# Side-chain replacements in a minibinder for a cupin domain

The target is an (S)-ureidoglycine aminohydrolase cupin domain-containing protein from Pseudomonadota.

Target sequence: MKTRIWSGASSAPPLPIAETNASKNEDQTMTITAFGKYTAPKSTPITADLDGWKPVAGTPSMKTWIENKTADGKFLTGFWEAMPGTYHVTYKADELIHLFEGKVTLTEDGTGKTAQFSAGDSFQIDAGFVGTWKTEERIRKIFAIRIA

Starting binder: SEDERRFKELHKRLKELVDEIFEDPSQETAEEIKEIVREKSEIQKRLNGDDVVPSFIGRLVDRYEEASPETRERMKGYMDEFDDLYEELMRQN

Folding the sequences together gives this model.
């Protein structure tokens, strides 16, 4: 049976990026936060689609690990995983990305231009990007998000 | 380039038509949307090659989710038409 994009494709209301776990702050003895290996993230992941991410093709899914959040809440860092499928995305913050695994094609709505990235690539998406994120192969990445 | 300028013009017009169809749903507006989307897709292929993902559906889904229950009921058939076009364009890429 063909799944229609609009009829039930909307994910649950987006959750904000999860706050840093308070127990993590109690465990730190330094001003350094170790994330460990991207294959075994330390925090409990957010399993719902993030705010601004809407499925539009296939059955995409994601997991988000917020490994650290600065005290002012404006710098978030961690790991992210996505399964094959396509989201429409709206970026309200700047995001620096390095891909450990996978392949993505990004298409900007306003210009129609695309960019492709694969394992080992780094790139940045600035606030104001509106377009599609097509996960072609399972992605695992580290990210840094700056909130204005 | 001429294609880049035309794509931006078409994108602006598409946003206007999406606003219009949610204000006053009609088949005439739905057909205009589909014509614009087809031309944008052809330009994307020239700019990026055949491996592009159509990107028009996200705004439609967002507006549908924001719409009143009455408007959503009026829009159901048109959303089916837009989904059919999306699938058609995905098969072509």
């Amino acid at each position: 049976m063909k799944t229609r994009i609009w009829s039930g494709a909307s994910s649950a209301p987006p959750l904000p990026i999860a706050e840093t776990n308070a127990s993590k702050n109690e465990d730190q003895t330094m001003t350094i936060t170790a994330f460990g290996k991207y294959t075994a993230p330390k925090s409990t992941p957010i399993t719902a689609d993030l705010d601004g991410w809407k499925p539009v093709a296939g059955t995409p899914s994601m997991k988000t690990w917020i490994e650290n959040k600065t005290a002012d809440g404006k710098f978030l860092t961690g790991f992210w995983e996505a399964m094959p499928g396509t989201y429409h995305v709206t970026y309200k913050a700047d995001e620096l990305i390095h891909l450990f695994e996978g392949k993505v094609t990004l298409t900007e709505d306003g210009t129609g231009k695309t960019a492709q990235f694969s394992a080992g690539d780094s790139f940045q998406i600035d606030a104001g990007f509106v377009g599609t994120w097509k996960t072609e192969e399972r992605i695992r990445k580290i990210f840094a998000i700056r909130i204005a | 380039s001429e294609d880049e300028r035309r794509f931006k013009e078409l994108h602006k017009r598409l946003k206007e038509l999406v606003d219009e169809i949610f204000e006053d749903p009609s088949q005439e507006t739905a057909e205009e949307i589909k014509e614009i989307v087809r031309e944008k897709s052809e330009i994307q292929k020239r700019l990026n090659g055949d491996d592009v993902v159509p990107s028009f559906i996200g705004r439609l889904v967002d507006r549908y989710e924001e719409a009143s229950p009455e408007t959503r009921e009026r829009m159901k058939g048109y959303m089916d038409e837009f989904d059919d076009l999306y699938e058609e364009l995905m098969r072509q890429n």

Every structure and binding outcome here comes from computation rather than experiment.

## Y86N

Problem: The starting binder, our first template, has no reliable placement on the target, so its contacts are unknown. What does swapping its Tyr86, in helix 4, for a small polar asparagine do?

Solution: Predicted affinity is essentially unchanged. The placement remains uncertain, and the template stays.

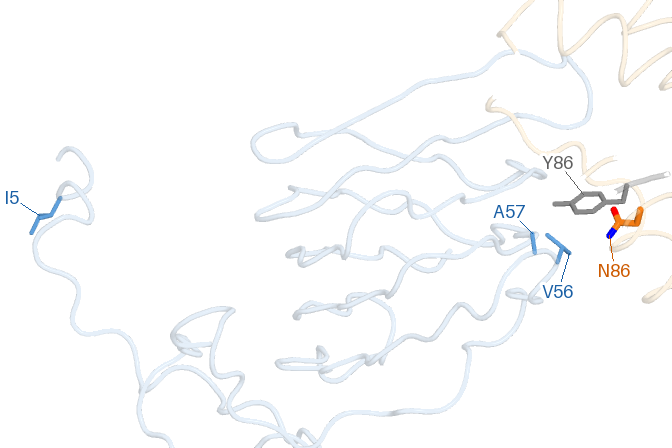
Y86N near target Ile5, Val56 and Ala57, with the old side chain gray, the new one orange and target residues blue. Here and below, any dashes link polar atoms that lie close in one sampled model; the text follows the consensus of the predictions, so the two can differ.

## H11Y

Problem: Binder His11, in helix 1, has no known partner. How does a larger ring fare?

Solution: The calculation shows no real preference. Tyrosine leaves the binder unplaced and is not kept.

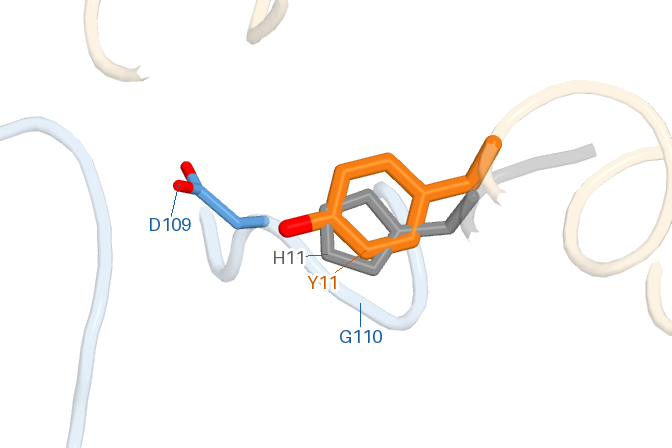
H11Y with target Asp109 and Gly110.

## F7T+D83W

Problem: This variant removes a binder ring from helix 1 and adds one to helix 4, both at positions without established contacts. What follows?

Solution: Predicted affinity is lower. With no trustworthy pose, neither replacement can be singled out.

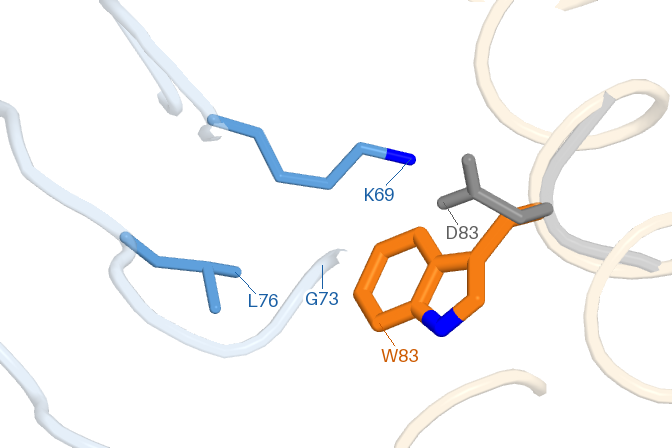
D83W near target Lys69, Gly73 and Leu76, with the old binder overlaid on the new pose.

## E4M

Problem: Binder Glu4, in helix 1, has no assigned contacts. What if methionine takes away its charge?

Solution: The calculation disfavors it. The docking is still too uncertain to say why.

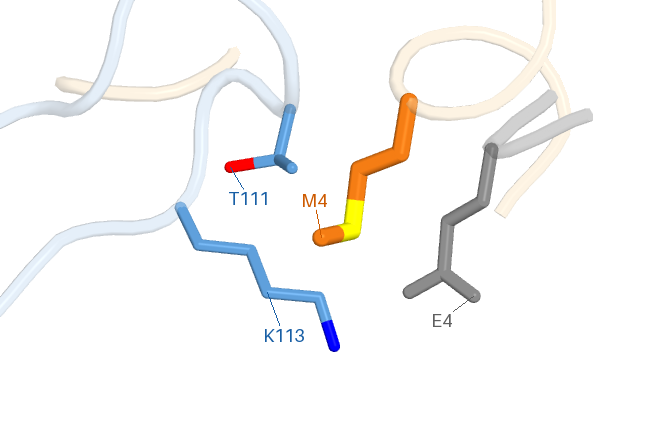
E4M beside target Thr111 and Lys113.

## L47A+S55R+G58S

Problem: Binder Leu47 shrinks in helix 2, while Ser55 and Gly58 grow in helix 3. None has a known partner. How does the trio do?

Solution: Predicted affinity falls, and no dependable interface emerges to explain it.

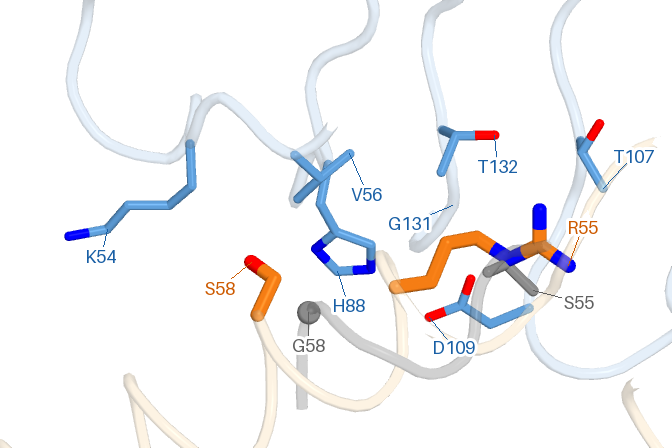
S55R and G58S near target Val56, His88 and Asp109.

## F7I

Problem: Binder Phe7, its contacts still unknown, becomes isoleucine. Does the kind of hydrophobic side chain matter?

Solution: Isoleucine is disfavored by the calculation. The flat ring may offer something a branched chain cannot, though the pose remains unresolved.

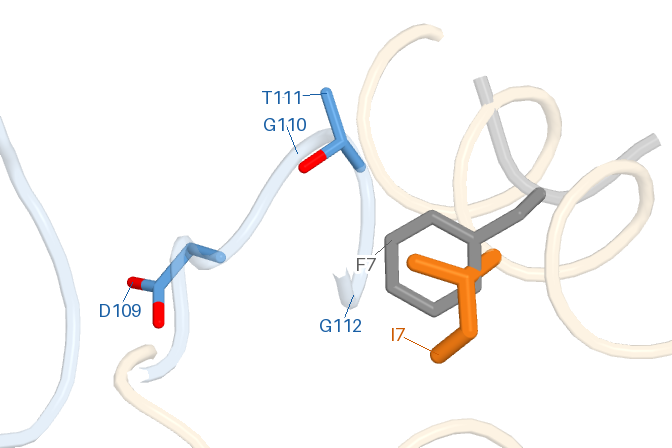
F7I beside target Asp109 through Gly112.

## F7L+L47Y+N48M

Problem: Leucine takes over from binder Phe7, and two helix 2 residues grow. With no contacts to go on, what would you expect?

Solution: This variant has lower predicted affinity. It also lacks a credible placement, leaving the cause open.

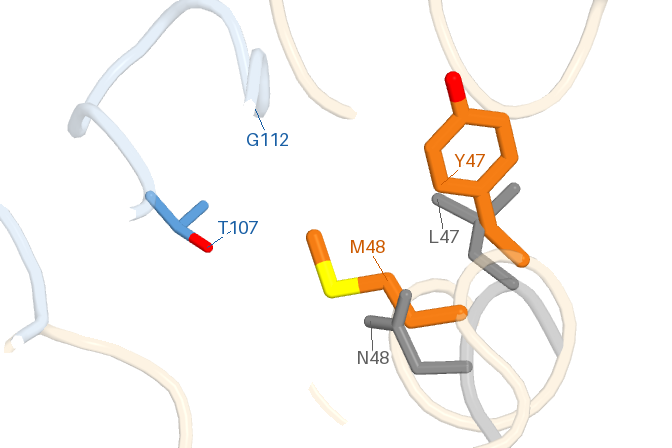
N48M and L47Y near target Thr107 and Gly112, with the old binder overlaid on the new pose.

## N48L

Problem: Binder Asn48, at the end of helix 2, has no known contacts. What happens with a nonpolar side chain of similar size?

Solution: Leucine is disfavored by the calculation. Losing the amide's hydrogen bonding could matter, but there is no firm pose to confirm it.

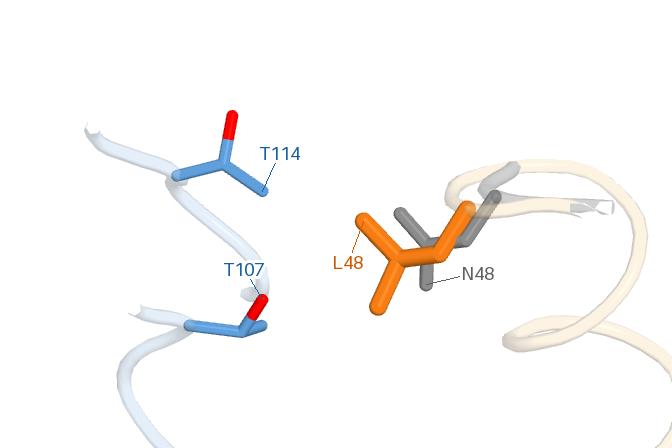
N48L near target Thr107 and Thr114, with the old binder overlaid on the new pose.

## G58F

Problem: Binder Gly58, in helix 3, has neither a side chain nor an identified partner. What does a phenyl ring do here?

Solution: Predicted affinity is higher, and the binder now docks convincingly. Phe58 rests against target Ile5, Val56 and His88, probably burying a hydrophobic patch that glycine cannot cover. This variant becomes the template.

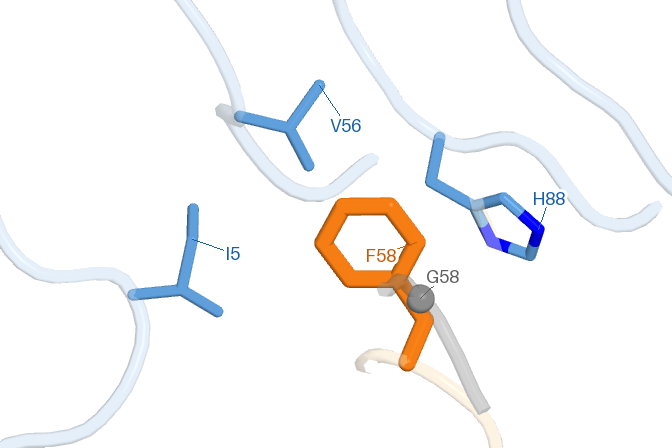
G58F with target Ile5, Val56 and His88.

## H11R+Q44L+S55T

Problem: Binder His11 lies against target Asp109 and Gly110. Binder Gln44 contacts target Gly112 and hydrogen-bonds to its backbone, while binder Ser55 hydrogen-bonds to target Asp109. What if all three change?

Solution: Predicted affinity drops sharply, and the defined pose disappears. Leucine cannot make glutamine's side-chain hydrogen bond, and arginine may fit poorly in place of a compact ring, but their effects cannot be separated. The template stays.

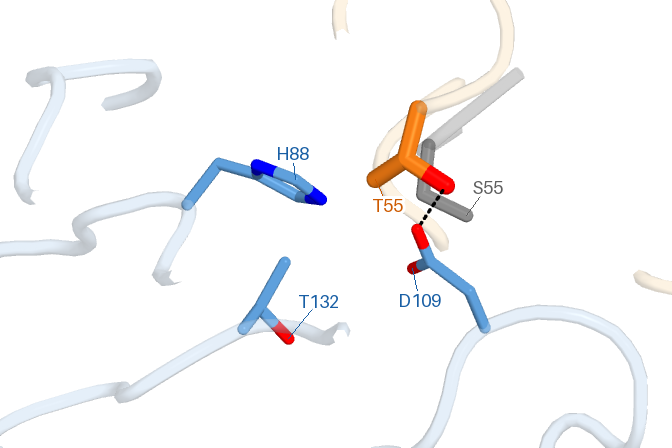
S55T with target His88, Asp109 and Thr132.

## V53I+K76A

Problem: Binder Val53, in a loop, touches target Thr86. Binder Lys76, in helix 4, only grazes target Trp6 and Gly8. How do a longer loop side chain and a trimmed lysine fare?

Solution: The calculation favors the pair, which enters the template. Ile53 still meets target Thr86, and Ala76 brushes target Trp6. Elsewhere, binder Gln44 and Val52 lose contact with target Gly112 and Thr107, respectively, and binder Asp84 loses its salt bridge to target Arg4. These contacts do not explain the gain.

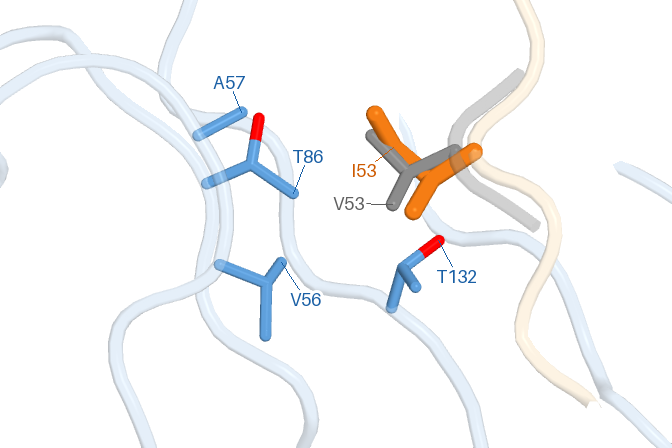
V53I with target Val56, Ala57, Thr86 and Thr132.

## F7Y+E65T

Problem: Binder Phe7 covers target Gly110, Thr111 and Gly112, while binder Glu65, in helix 3, skims target Ala9 and Lys54. What comes of adding a hydroxyl to the ring and shortening the acid to threonine?

Solution: Predicted affinity is lower, so the template stays. Tyr7 gains a hydrogen bond to the backbone of target Asp109 but leaves Gly110, and Thr65 just reaches target Ser11. The hydroxyl may shift the ring unfavorably, though E65T could also be responsible.

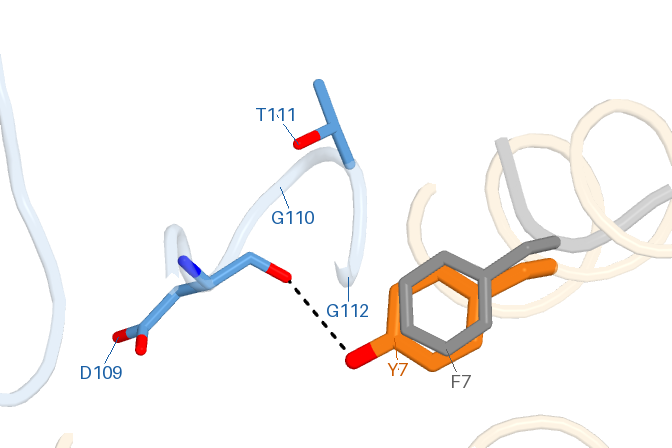
F7Y beside target Asp109 through Gly112.

## S55T

Problem: Binder Ser55 hydrogen-bonds to target Asp109. What does threonine do on its own?

Solution: It is strongly favored by the calculation and joins the template. Thr55 keeps the hydrogen bond and also nestles against target His88 and Asp109, so its extra methyl probably fills a gap. The earlier setback with S55T therefore more likely came from H11R or Q44L, although the template has changed since.

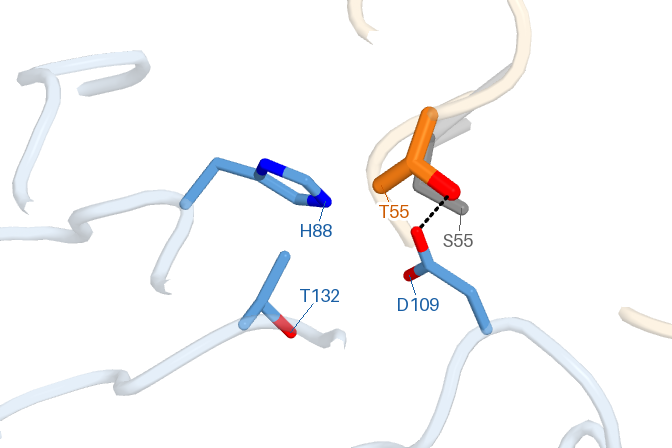
S55T with target His88, Asp109 and Thr132.

## F7L+N48H

Problem: Binder Phe7 spans target Gly110 through Gly112, and binder Asn48 hydrogen-bonds to the backbone of that same Gly112. How do leucine and histidine compare?

Solution: Predicted affinity is far lower, with no reliable pose left, and the variant is dropped. Both replacements disturb the grip on one target loop. A flat ring plausibly suits its exposed glycines, and histidine may not reproduce the amide's geometry. Either could be decisive.

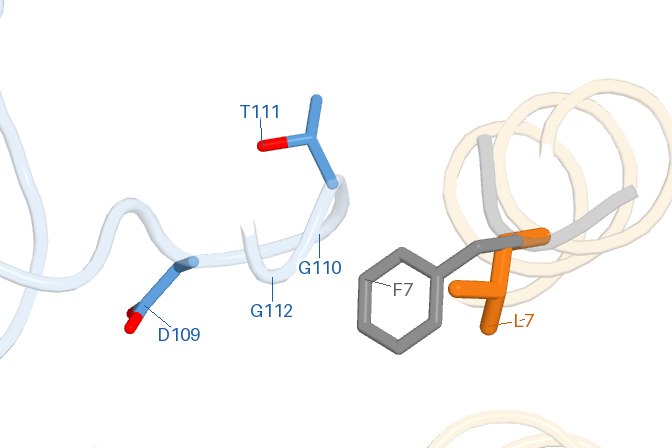
F7L beside target Asp109 through Gly112.

## D83Y

Problem: Binder Asp83, in helix 4, sits against target Arg4 and Trp6. What does an aromatic side chain change?

Solution: Predicted affinity holds about level, and the template stays. Tyr83 contacts target Lys2, Ile5 and Trp6, but binder Asp62 loses its salt bridge to target Lys54. Gain and loss may cancel.

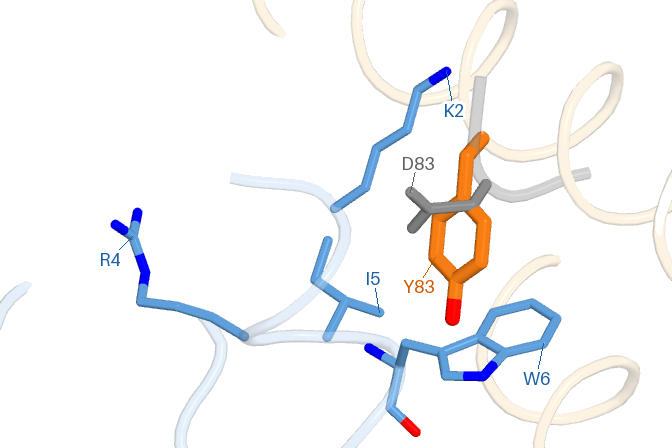
D83Y with target Lys2, Arg4, Ile5 and Trp6.

## D51E+D83E+Y86F

Problem: Binder Asp51, in a loop, forms a salt bridge with target Lys134. Binder Asp83 meets target Arg4 and Trp6, and binder Tyr86 touches target Ile5. What if both acids lengthen and the ring loses its hydroxyl?

Solution: The calculation favors this variant, making it the template. Glu51 retains the salt bridge, Glu83 lightly brushes target Met1, Thr3 and Ile5, and Phe86 moves to target Val56. Better reach to the lysine or a less polar ring beside the valine might help, but no replacement earns the credit alone.

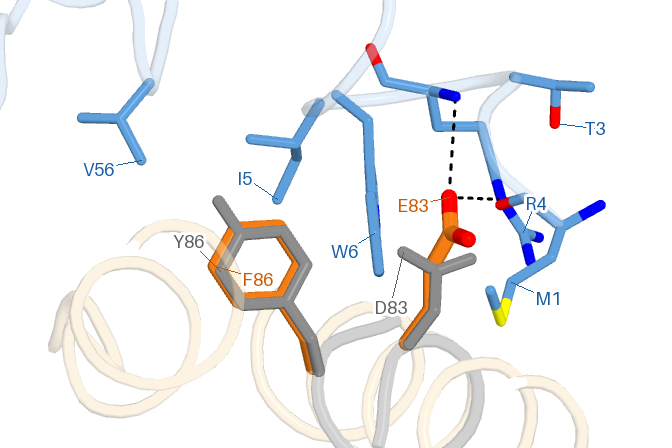
D83E and Y86F near target Met1, Thr3, Ile5 and Val56.

## The resulting design

The best design carries D51E+V53I+S55T+G58F+K76A+D83E+Y86F. It has a confidently modelled interface and far higher predicted affinity than the start.

Final binder: SEDERRFKELHKRLKELVDEIFEDPSQETAEEIKEIVREKSEIQKRLNGDEVIPTFIFRLVDRYEEASPETRERMAGYMDEFEDLFEELMRQN

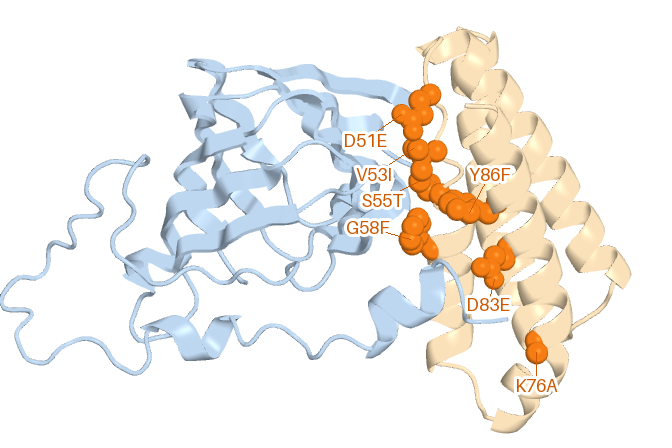
The whole final complex, with the target pale blue, the binder pale orange and side chains that differ from the start as orange spheres.

## What this target wants

The predictions favor hydrophobic cover for target Ile5, Val56 and His88. In the final model, binder Phe58 meets Val56 and His88, binder Ile53 and Phe86 also touch Val56, and binder Ile57 covers Ile5. Next door, binder Thr55 combines close packing with a hydrogen bond to target Asp109. Phe58 and Thr55 have the clearest support, since each brings a predicted gain alone.

Along the target loop from Asp109 to Gly112, the calculation favors keeping binder Phe7 as a flat ring and Asn48 as an amide bonded to the backbone. Binder His11, Lys8 and Glu4 add contacts with this loop and the adjoining target Lys113. Acidic binder residues Glu51 and Asp62 pair with target Lys134 and Lys54, respectively.

The predictions argue against replacing binder Phe7 or Asn48: every variant that does so is disfavored, though most carry other replacements too. Methionine at binder position 4 and the combination H11R+Q44L are also suspect, and tyrosine at binder position 83 adds contacts without a predicted gain.